The target is a gamma-glutamylcyclotransferase family protein from Algihabitans; the sequence shown may be one domain of it.

Target sequence: MRVFFYGTLLDTDIRRAVLQDLCDSLTMTPAELPSFRRVTARDSDYPVLVPCPSGRVKGYLADGLDLQGLARAAYFEGAKYHPVQRAVRDSSGQWETAWLFLPVTPRHHANRTRWSLLRWQRQRKRRVLSMTKRWMAEFGARSLVGSDLSWQGRRTLRRLEQDRALAAHSHKGGFSRNTTRGRAAA
Starting binder, a minibinder of 63 residues: MSQEDKDINGAITYLKLLNAFEKYGGNFKKEAKIIKKKLKKLVKKYKDSEKFKEVKEVIEKYL

Computed backbone of the complex, before any changes:
Amino acid sequence: MRVFFYGTLLDTDIRRAVLQDLCDSLTMTPAELPSFRRVTARDSDYPVLVPCPSGRVKGYLADGLDLQGLARAAYFEGAKYHPVQRAVRDSSGQWETAWLFLPVTPRHHANRTRWSLLRWQRQRKRRVLSMTKRWMAEFGARSLVGSDLSWQGRRTLRRLEQDRALAAHSHKGGFSRNTTRGRAAA
Amino acid sequence: MSQEDKDINGAITYLKLLNAFEKYGGNFKKEAKIIKKKLKKLVKKYKDSEKFKEVKEVIEKYL
């Protein structure tokens, strides 16, 4: 499977913490996502994408990710991001369809400041990497205190249930529209 | 941490991907089938679990 990385998964140490040995099978090539800007977000260490008709987001196409690797990436992205398909332009100028993770809540808390990998690596990476290692160790982990489903888990289930109900209502028309109707916790 | 808690987090993650594969669909029918098989095994494994019940109810809407 092909995934476009535009944020913290561009960092080798974050990517290793998330994908583990699955990194060894990846081919990483430069690519651009059109029609977005990559910006910082209030109260977040992670970039967000906002629509921008003239914008281009530099990142990498990762080829060779299997279903387990995509599942680990989806778990890393958490409840605030959802997988979508988008066309990106590779280094040869060819259009490639790839998975990427978009924020569930568009523009909410988005700053005007552009997100920079180098600036993030200097200012945020140490904390984020520590947090990522703890988070990824919980892949398959129990709920928080109280033994119930985690709040993030329950929120994700409610969104998935709503999406399934909408898909069933949209039914059979050979017309299936992708929707981003979930909401991230803020 | 219990194996059930790990399986709950895994199930929710697989549901997230299954939802995406059905929405953005293309040639992901093989991956969707693999996920459905994994989810069916978890429903059977935890058929009597009260903790798993909420997850099971959502899984059944996707199967």
């Amino acid at each position: 499977m092909r995934v476009f990385f535009y944020g913290t998964l561009l960092d080798t140490d974050i990517r290793r913490a998330v994908l583990q040995d699955l990194c060894d099978s990846l081919t990483m090539t430069p690519a651009e996502l059109p029609s977005f800007r990559r910006v910082t977000a209030r109260d977040s260490d992670y970039p967000v994408l906002v629509p921008c008709p003239s914008g281009r987001v530099k990142g990498y196409l990762a080829d060779g990710l299997d279903l387990q690797g995509l599942a680990r990436a989806a778990y890393f992205e958490g409840a605030k991001y959802h997988p979508v398909q988008r066309a990106v332009r590779d280094s040869s100028g060819q259009w490639e369809t790839a998975w990427l993770f978009l924020p569930v809540t568009p523009r909410h808390h988005a700053n005007r400041t552009r997100w920079s990998l180098l600036r993030w690596q200097r200012q945020r990476k140490r904390r984020v990497l520590s947090m990522t290692k703890r988070w990824m160790a919980e892949f398959g982990a129990r709920s928080l205190v109280g033994s119930d489903l985690s709040w993030q888990g329950r929120r994700t289930l409610r969104r998935l249930e709503q999406d399934r109900a909408l898909a069933a209502h949209s039914h059979k028309g050979g017309f299936s529209r992708n929707t981003t109707r979930g909401r991230a916790a803020a | 941490m219990s194996q059930e808690d790990k399986d709950i987090n895994g199930a929710i993650t697989y549901l997230k991907l299954l939802n995406a594969f059905e929405k953005y669909g293309g040639n992901f029918k093989k991956e969707a089938k693999i996920i459905k098989k994994k989810l069916k095994k978890l429903v059977k494994k935890y058929k009597d679990s009260e903790k798993f019940k909420e997850v099971k109810e959502v899984i059944e809407k996707y199967l």

Every structure and every verdict on binding here is computed, a prediction of interface quality with no laboratory measurement behind it.

Take the starting binder as the template. Is it improved by two mutations in helix 1, K to L at position 6 and E to I at position 22? K6 only grazes the target's F139, G140 and A141, while E22 forms a salt bridge with the target's R164. It appears not; predicted binding worsens, and the template stays. L6 now rests on the target's A141, but I22 finds no lasting partner, and I8 loses the target's L149. Isoleucine has no charge to offer R164, which probably contributes.

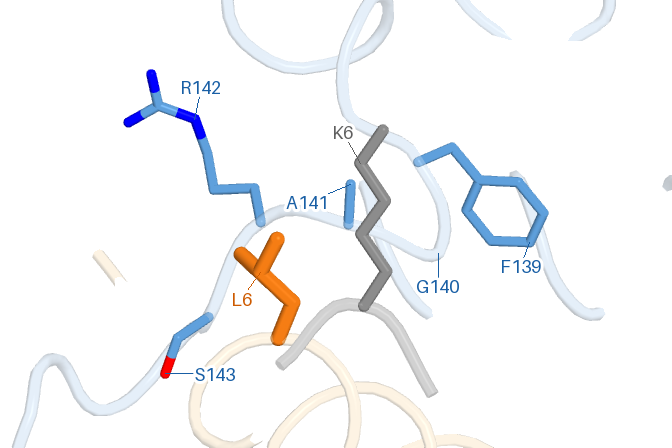
K6L on the binder, old and new side chains in gray and orange, with the target's F139, G140, A141, R142 and S143 in blue. Throughout, dashed lines are the polar contacts of just the one model drawn; the description keeps to bonds found in a majority of the models.

Categorise this pair, also in helix 1: N to F at position 9 with I to Q at position 12. N9's side chain hydrogen-bonds to the backbone of the target's A141, and I12 sits against the target's T156 and L157. Is the pair affinity-enhancing, affinity-reducing or affinity-neutral? Affinity-reducing, by prediction, so the template is unchanged. F9 turns to the target's L149, S150 and Q152, while Q12 keeps its neighbors and adds a hydrogen bond to the backbone of G153. Phenylalanine's side chain cannot replace the lost hydrogen bond at A141, a likely part of the cost.

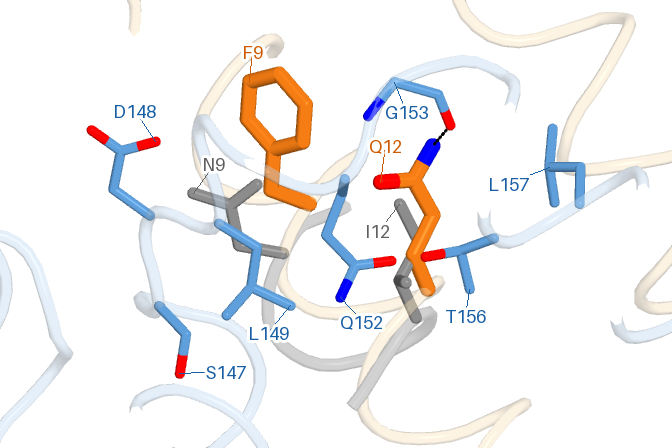
N9F and I12Q on the binder, near the target's S147, D148, L149, Q152, G153, T156 and L157.

How does binding shift, if at all, with Y to Q at position 24 and I to A at position 35? Y24, in the loop after helix 1, lies against the target's V84, Q85, W99 and N178; I35, in helix 2, touches the target's L67. It shifts upward in the prediction, and both mutations join the template. Q24 gives up N178 but keeps the other three, and its side chain gains a hydrogen bond to the backbone of Q85. A35 hardly reaches L67, though the binder's Y14 now does. The polar glutamine plausibly helps, but the two changes are not separated.

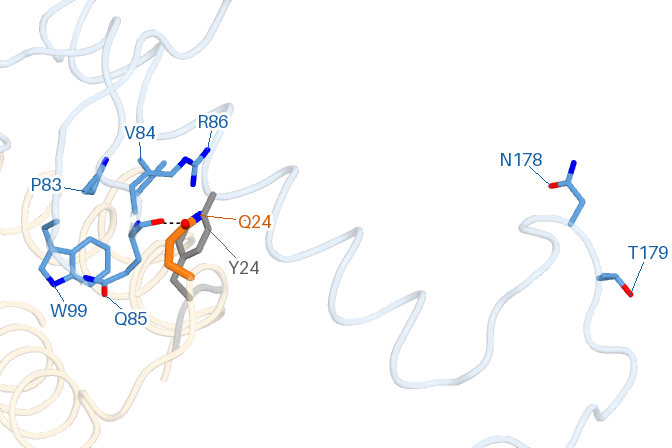
Y24Q on the binder, with the target's P83, V84, Q85, R86, W99, N178 and T179.

Would ordering D to S at position 5 and K to Y at position 61 give a better binder than the current template? D5, in helix 1, just brushes the target's A141. K61, in helix 3, pairs with the target's E161 through its charge and hydrogen-bonds to R164 through its own backbone. No, a much worse binder is expected, and the template holds. The binder settles differently on the target, neither new residue keeps a steady contact, and E22 and K23 lose their salt bridges with the target's R164 and D163. Losing several charge pairs at once may explain much of the drop.

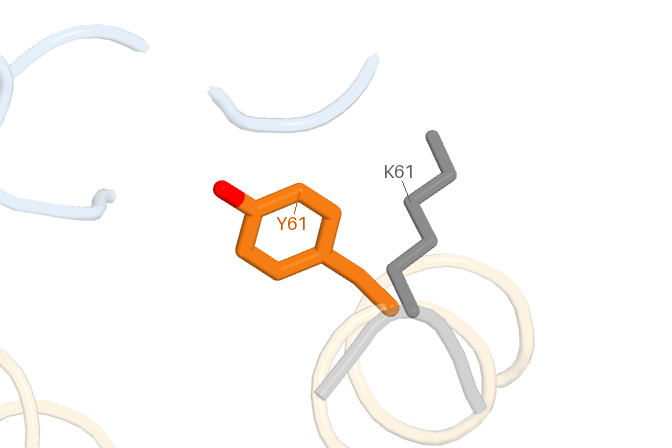
K61Y, with the old binder laid onto the new pose; no target residue is close enough to be drawn.

Should we expect D to F at position 5 and N to Q at position 19 to leave binding intact, or change it? Both sit in helix 1: D5 at the edge of the target's A141, N19 against L160 with a hydrogen bond to D163. Change it, and much for the worse, according to the model; the template stays. The variant has no reliably predicted pose, so there are no new contacts to read and no clear reason to give.

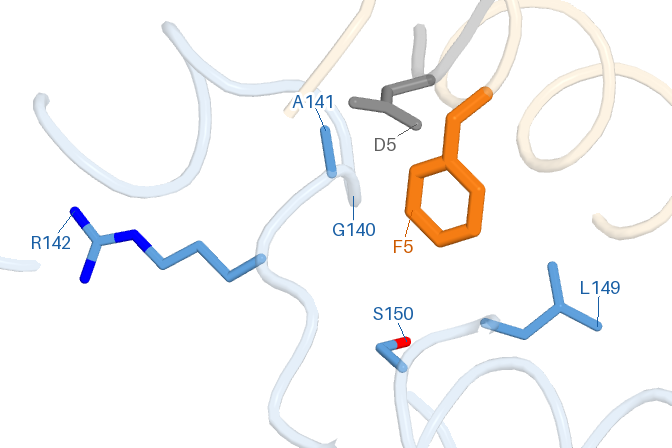
D5F, with the variant laid onto the earlier design's pose, near the target's G140, A141, R142, L149 and S150.

Is the template improved by L to R at position 17 and F to R at position 28? L17, in helix 1, nestles against the target's L70 and A71; F28, in the loop before helix 2, covers M1, Q85 and W99. It appears not; predicted binding falls steeply, and the template is kept. The model cannot place this design with confidence. A likely reason is that both arginines put charge where greasy side chains had been.

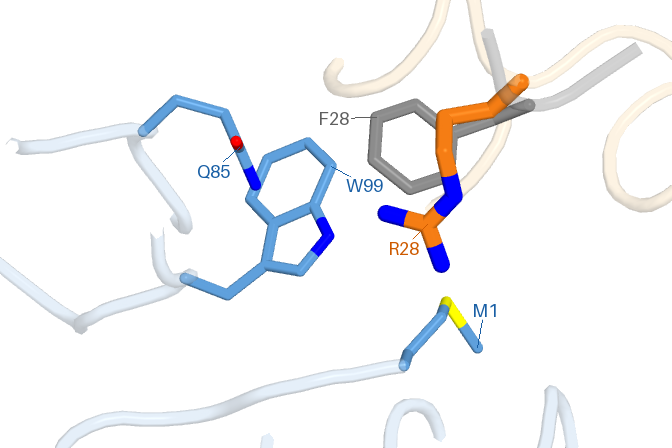
F28R, with the variant laid onto the earlier design's pose, near the target's M1, Q85 and W99.

Categorise D to R at position 5 with F to L at position 21, both in helix 1. D5 makes only slight contact with the target's A141, whereas F21 fills a greasy patch formed by L67, L70 and W99. Strongly affinity-reducing, the prediction says, and the template remains. Again no trustworthy pose emerges. Leucine is smaller than phenylalanine and lacks its aromatic ring, so it may fill that patch poorly, though D5R could share the blame.

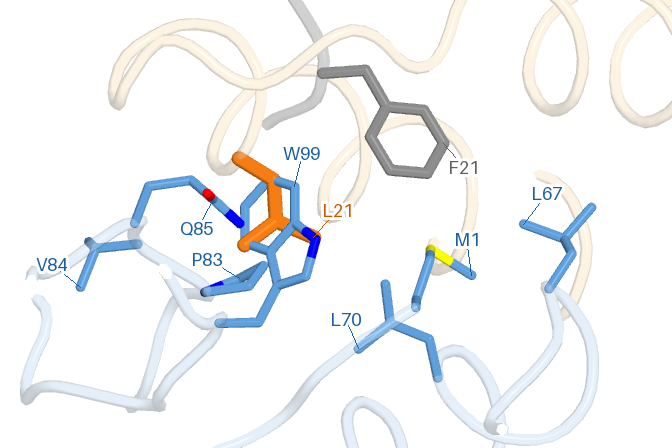
F21L, with the variant laid onto the earlier design's pose, near the target's M1, L67, L70, P83, V84, Q85 and W99.

How does binding shift when the same F to L at position 21 comes with Y to F at position 62 instead? Y62, in helix 3, rests on the target's L160 and R164, and its side chain hydrogen-bonds to the backbone of L160. It shifts sharply downward in the prediction, and the template stands. There is no dependable pose to inspect. F21L is common to both failures, which makes it a suspect, but F62 also lacks the hydroxyl that made the hydrogen bond.

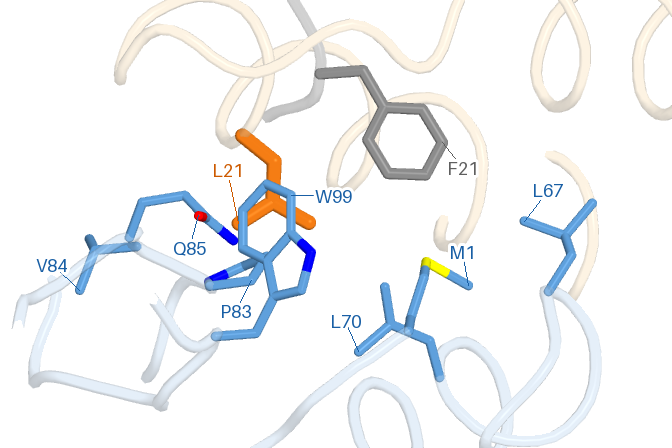
F21L, here alongside Y62F, with the variant laid onto the earlier design's pose, near the target's M1, L67, L70, P83, V84, Q85 and W99.

Would ordering K to F at position 16 and E to D at position 22 give a better binder than the template? In helix 1, K16's side chain hydrogen-bonds to the backbone of the target's G78 and Y81 and leans on P83; E22 holds its salt bridge with R164. No, a worse binder is predicted, and neither mutation is kept. D22 preserves the salt bridge. F16 still meets P83 but has no polar group to replace the hydrogen bonds, the likelier weakness. Y62 also loses L160.

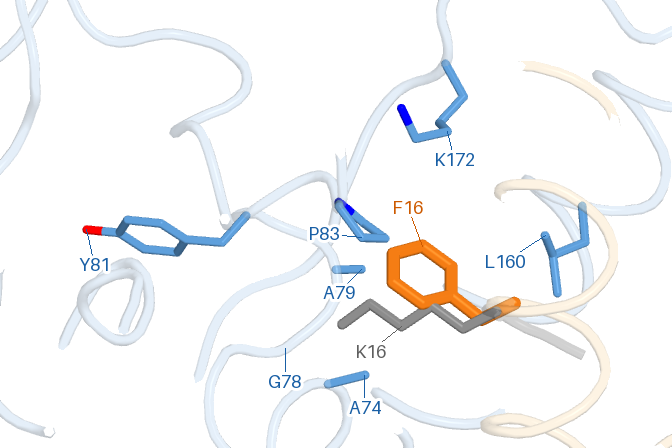
K16F on the binder, with the target's A74, G78, A79, Y81, P83, L160 and K172.

Should we expect N to D at position 19 and K to I at position 38 to leave binding intact, or change it? N19, in helix 1, touches the target's L160 and hydrogen-bonds to D163; K38, in helix 2, has no lasting contact. Change it, for the better, in the model's view, and the template takes on both. D19 stays on L160 but now sits near the like-charged D163, and I38 still touches nothing steadily. L17 regains the target's A74. These contacts do not really explain the gain.

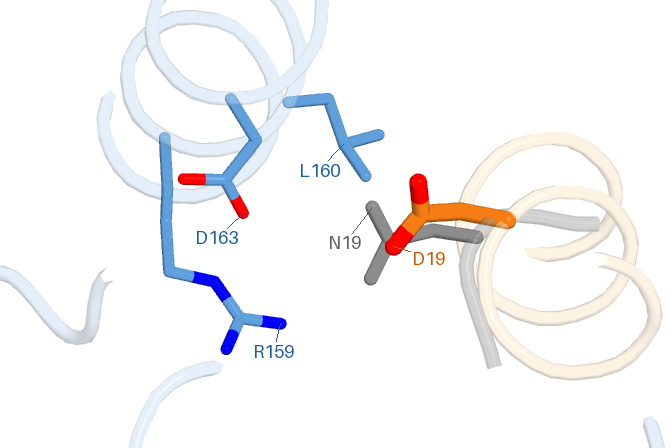
N19D on the binder, with the target's R159, L160 and D163.

Is the template improved by M to A at position 1 and E to K at position 54? M1, in the loop that starts the binder, meets the target's E138, A141 and S143. E54, in helix 3, touches L149 and forms a salt bridge with R154. It appears so; stronger binding is predicted, and both mutations are carried forward. Yet A1 scarcely reaches E138, and K54 has no steady partner. The contacts show losses, not a cause for the improvement.

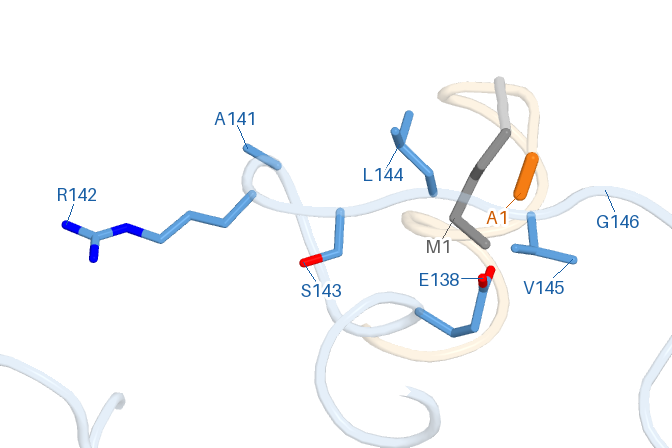
M1A on the binder, with the target's E138, A141, R142, S143, L144, V145 and G146.

Categorise F to K at position 28 with K to L at position 61. F28 covers the target's M1, Q85 and W99 from its loop, while K61, in helix 3, now has no steady contact. Affinity-reducing, by prediction, so the template is not altered. L61 gains the target's E161 and R164, including a hydrogen bond from its own backbone to R164, but K28 keeps only W99. Lysine has no aromatic ring to spread over this surface, which may outweigh the gains.

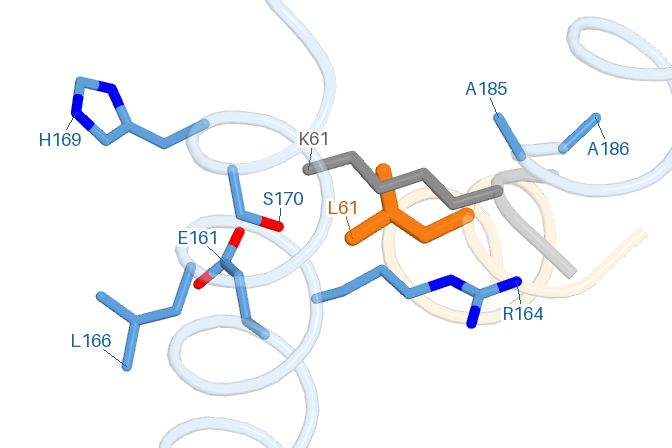
K61L on the binder, with the target's E161, R164, L166, H169, S170, A185 and A186.

How does binding shift with F to Y at position 21 and K to Y at position 51? F21 sits among the target's M1, L67, L70 and W99; K51, in helix 3, only skims S147 and D148. It shifts sharply downward, the model suggests, leaving the template in place. No credible pose is found. Tyrosine keeps the ring but adds a polar hydroxyl, perhaps unwelcome in so greasy a spot, though K51Y is not ruled out.

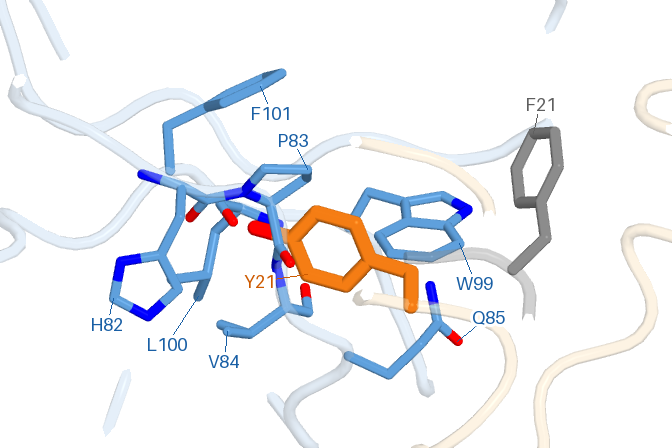
F21Y, with the variant laid onto the earlier design's pose, near the target's H82, P83, V84, Q85, W99, L100 and F101.

Would ordering K to S at position 51 and Y to V at position 62 give a better binder than the template? Both positions lie in helix 3 and make only marginal contact, K51 with the target's S147 and D148, Y62 with L160. No, a roughly equivalent binder is expected, and the template is retained. Neither new residue holds a steady contact. K16 gains the target's H82 while V58 loses E161. With so little touching beforehand, there was probably little to lose.

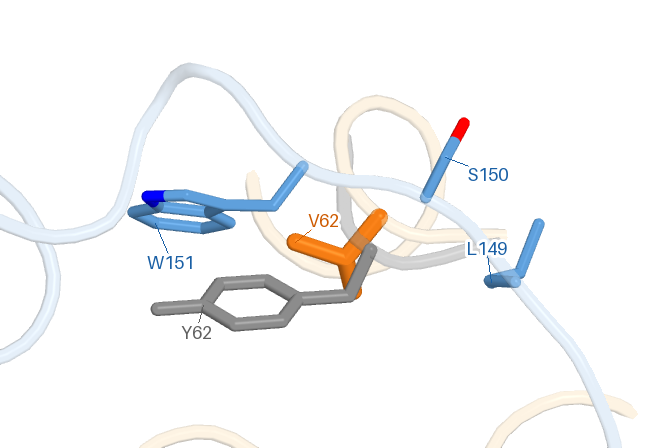
Y62V, with the old binder laid onto the new pose, near the target's L149, S150 and W151.

Should we expect L to R at position 17 and F to W at position 21 to leave binding intact, or change it? These helix 1 neighbors share the target's greasy patch: L17 against L70, A71 and A74, F21 against M1, L67, L70 and W99. Change it, greatly for the worse, by prediction; the template stays. The model offers no pose worth trusting. Arginine brings charge and tryptophan brings bulk, and either could be at fault.

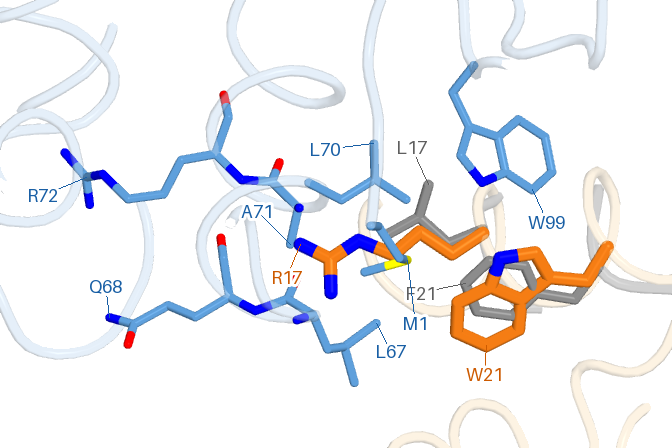
L17R and F21W, with the variant laid onto the earlier design's pose, near the target's M1, L67, Q68, L70, A71, R72 and W99.

Is the template improved by K to L at position 6 and I to V at position 38? K6 now lies against the target's E138 and G140, with a backbone-to-backbone hydrogen bond to G140; I38, in helix 2, slightly touches L67. It appears not; predicted binding drops heavily, and the template is unchanged. L6 meets G140 and A141 but not E138, V38 has no steady contact, and K16 loses the target's T156. Leucine cannot offer acidic E138 a positive charge, a possible reason.

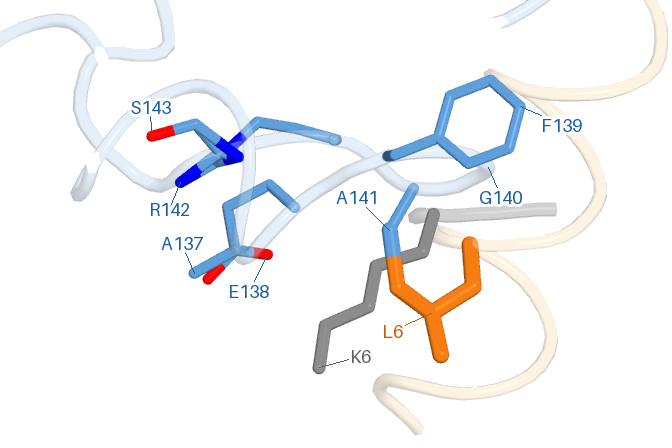
K6L on the binder, with the target's A137, E138, F139, G140, A141, R142 and S143.

The best design overall is therefore the template carrying M1A, N19D, Y24Q, I35A, K38I and E54K, predicted to bind far better than the starting binder.

Final binder: ASQEDKDINGAITYLKLLDAFEKQGGNFKKEAKIAKKILKKLVKKYKDSEKFKKVKEVIEKYL

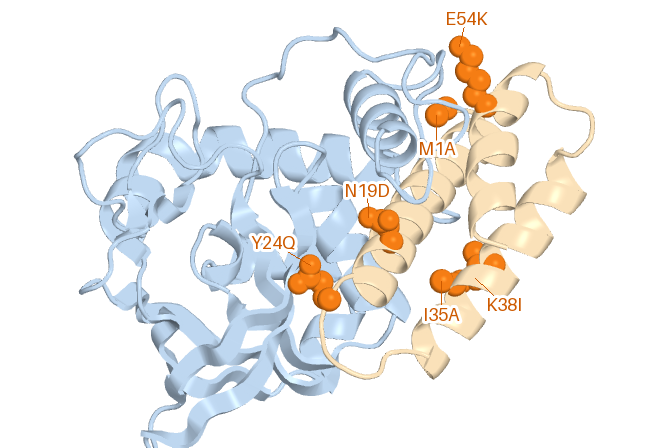
The whole final complex, target in pale blue and binder in pale orange, with the side chains that differ from the start as orange spheres.

What does this target want from a binder? The predictions favor a helix 1 that presents a greasy face. Position 21 seems to need phenylalanine against M1, L67, L70 and W99: leucine, tyrosine and tryptophan all came with steep losses, though always beside a second mutation. Position 17 suits leucine against L70, A71 and A74, and arginine there is best avoided. Position 28 favors phenylalanine over lysine or arginine, with the same caution about partners.

Around that core, polar side chains do useful work. K16 reaches the backbone of G78 and Y81, Q24 that of Q85, and N9 that of E138, while K23 pairs with D163. K6 is worth keeping, since both designs with leucine there lose ground. Isoleucine at position 12 fits G153, T156 and L157.

Some positions look more forgiving. The changes at 1, 19, 24, 35, 38 and 54 arrived in pairs, so their separate merits are unknown, and K51S with Y62V cost almost nothing. Position 5 deserves care: serine, phenylalanine and arginine each appeared in a much weaker design, but never alone.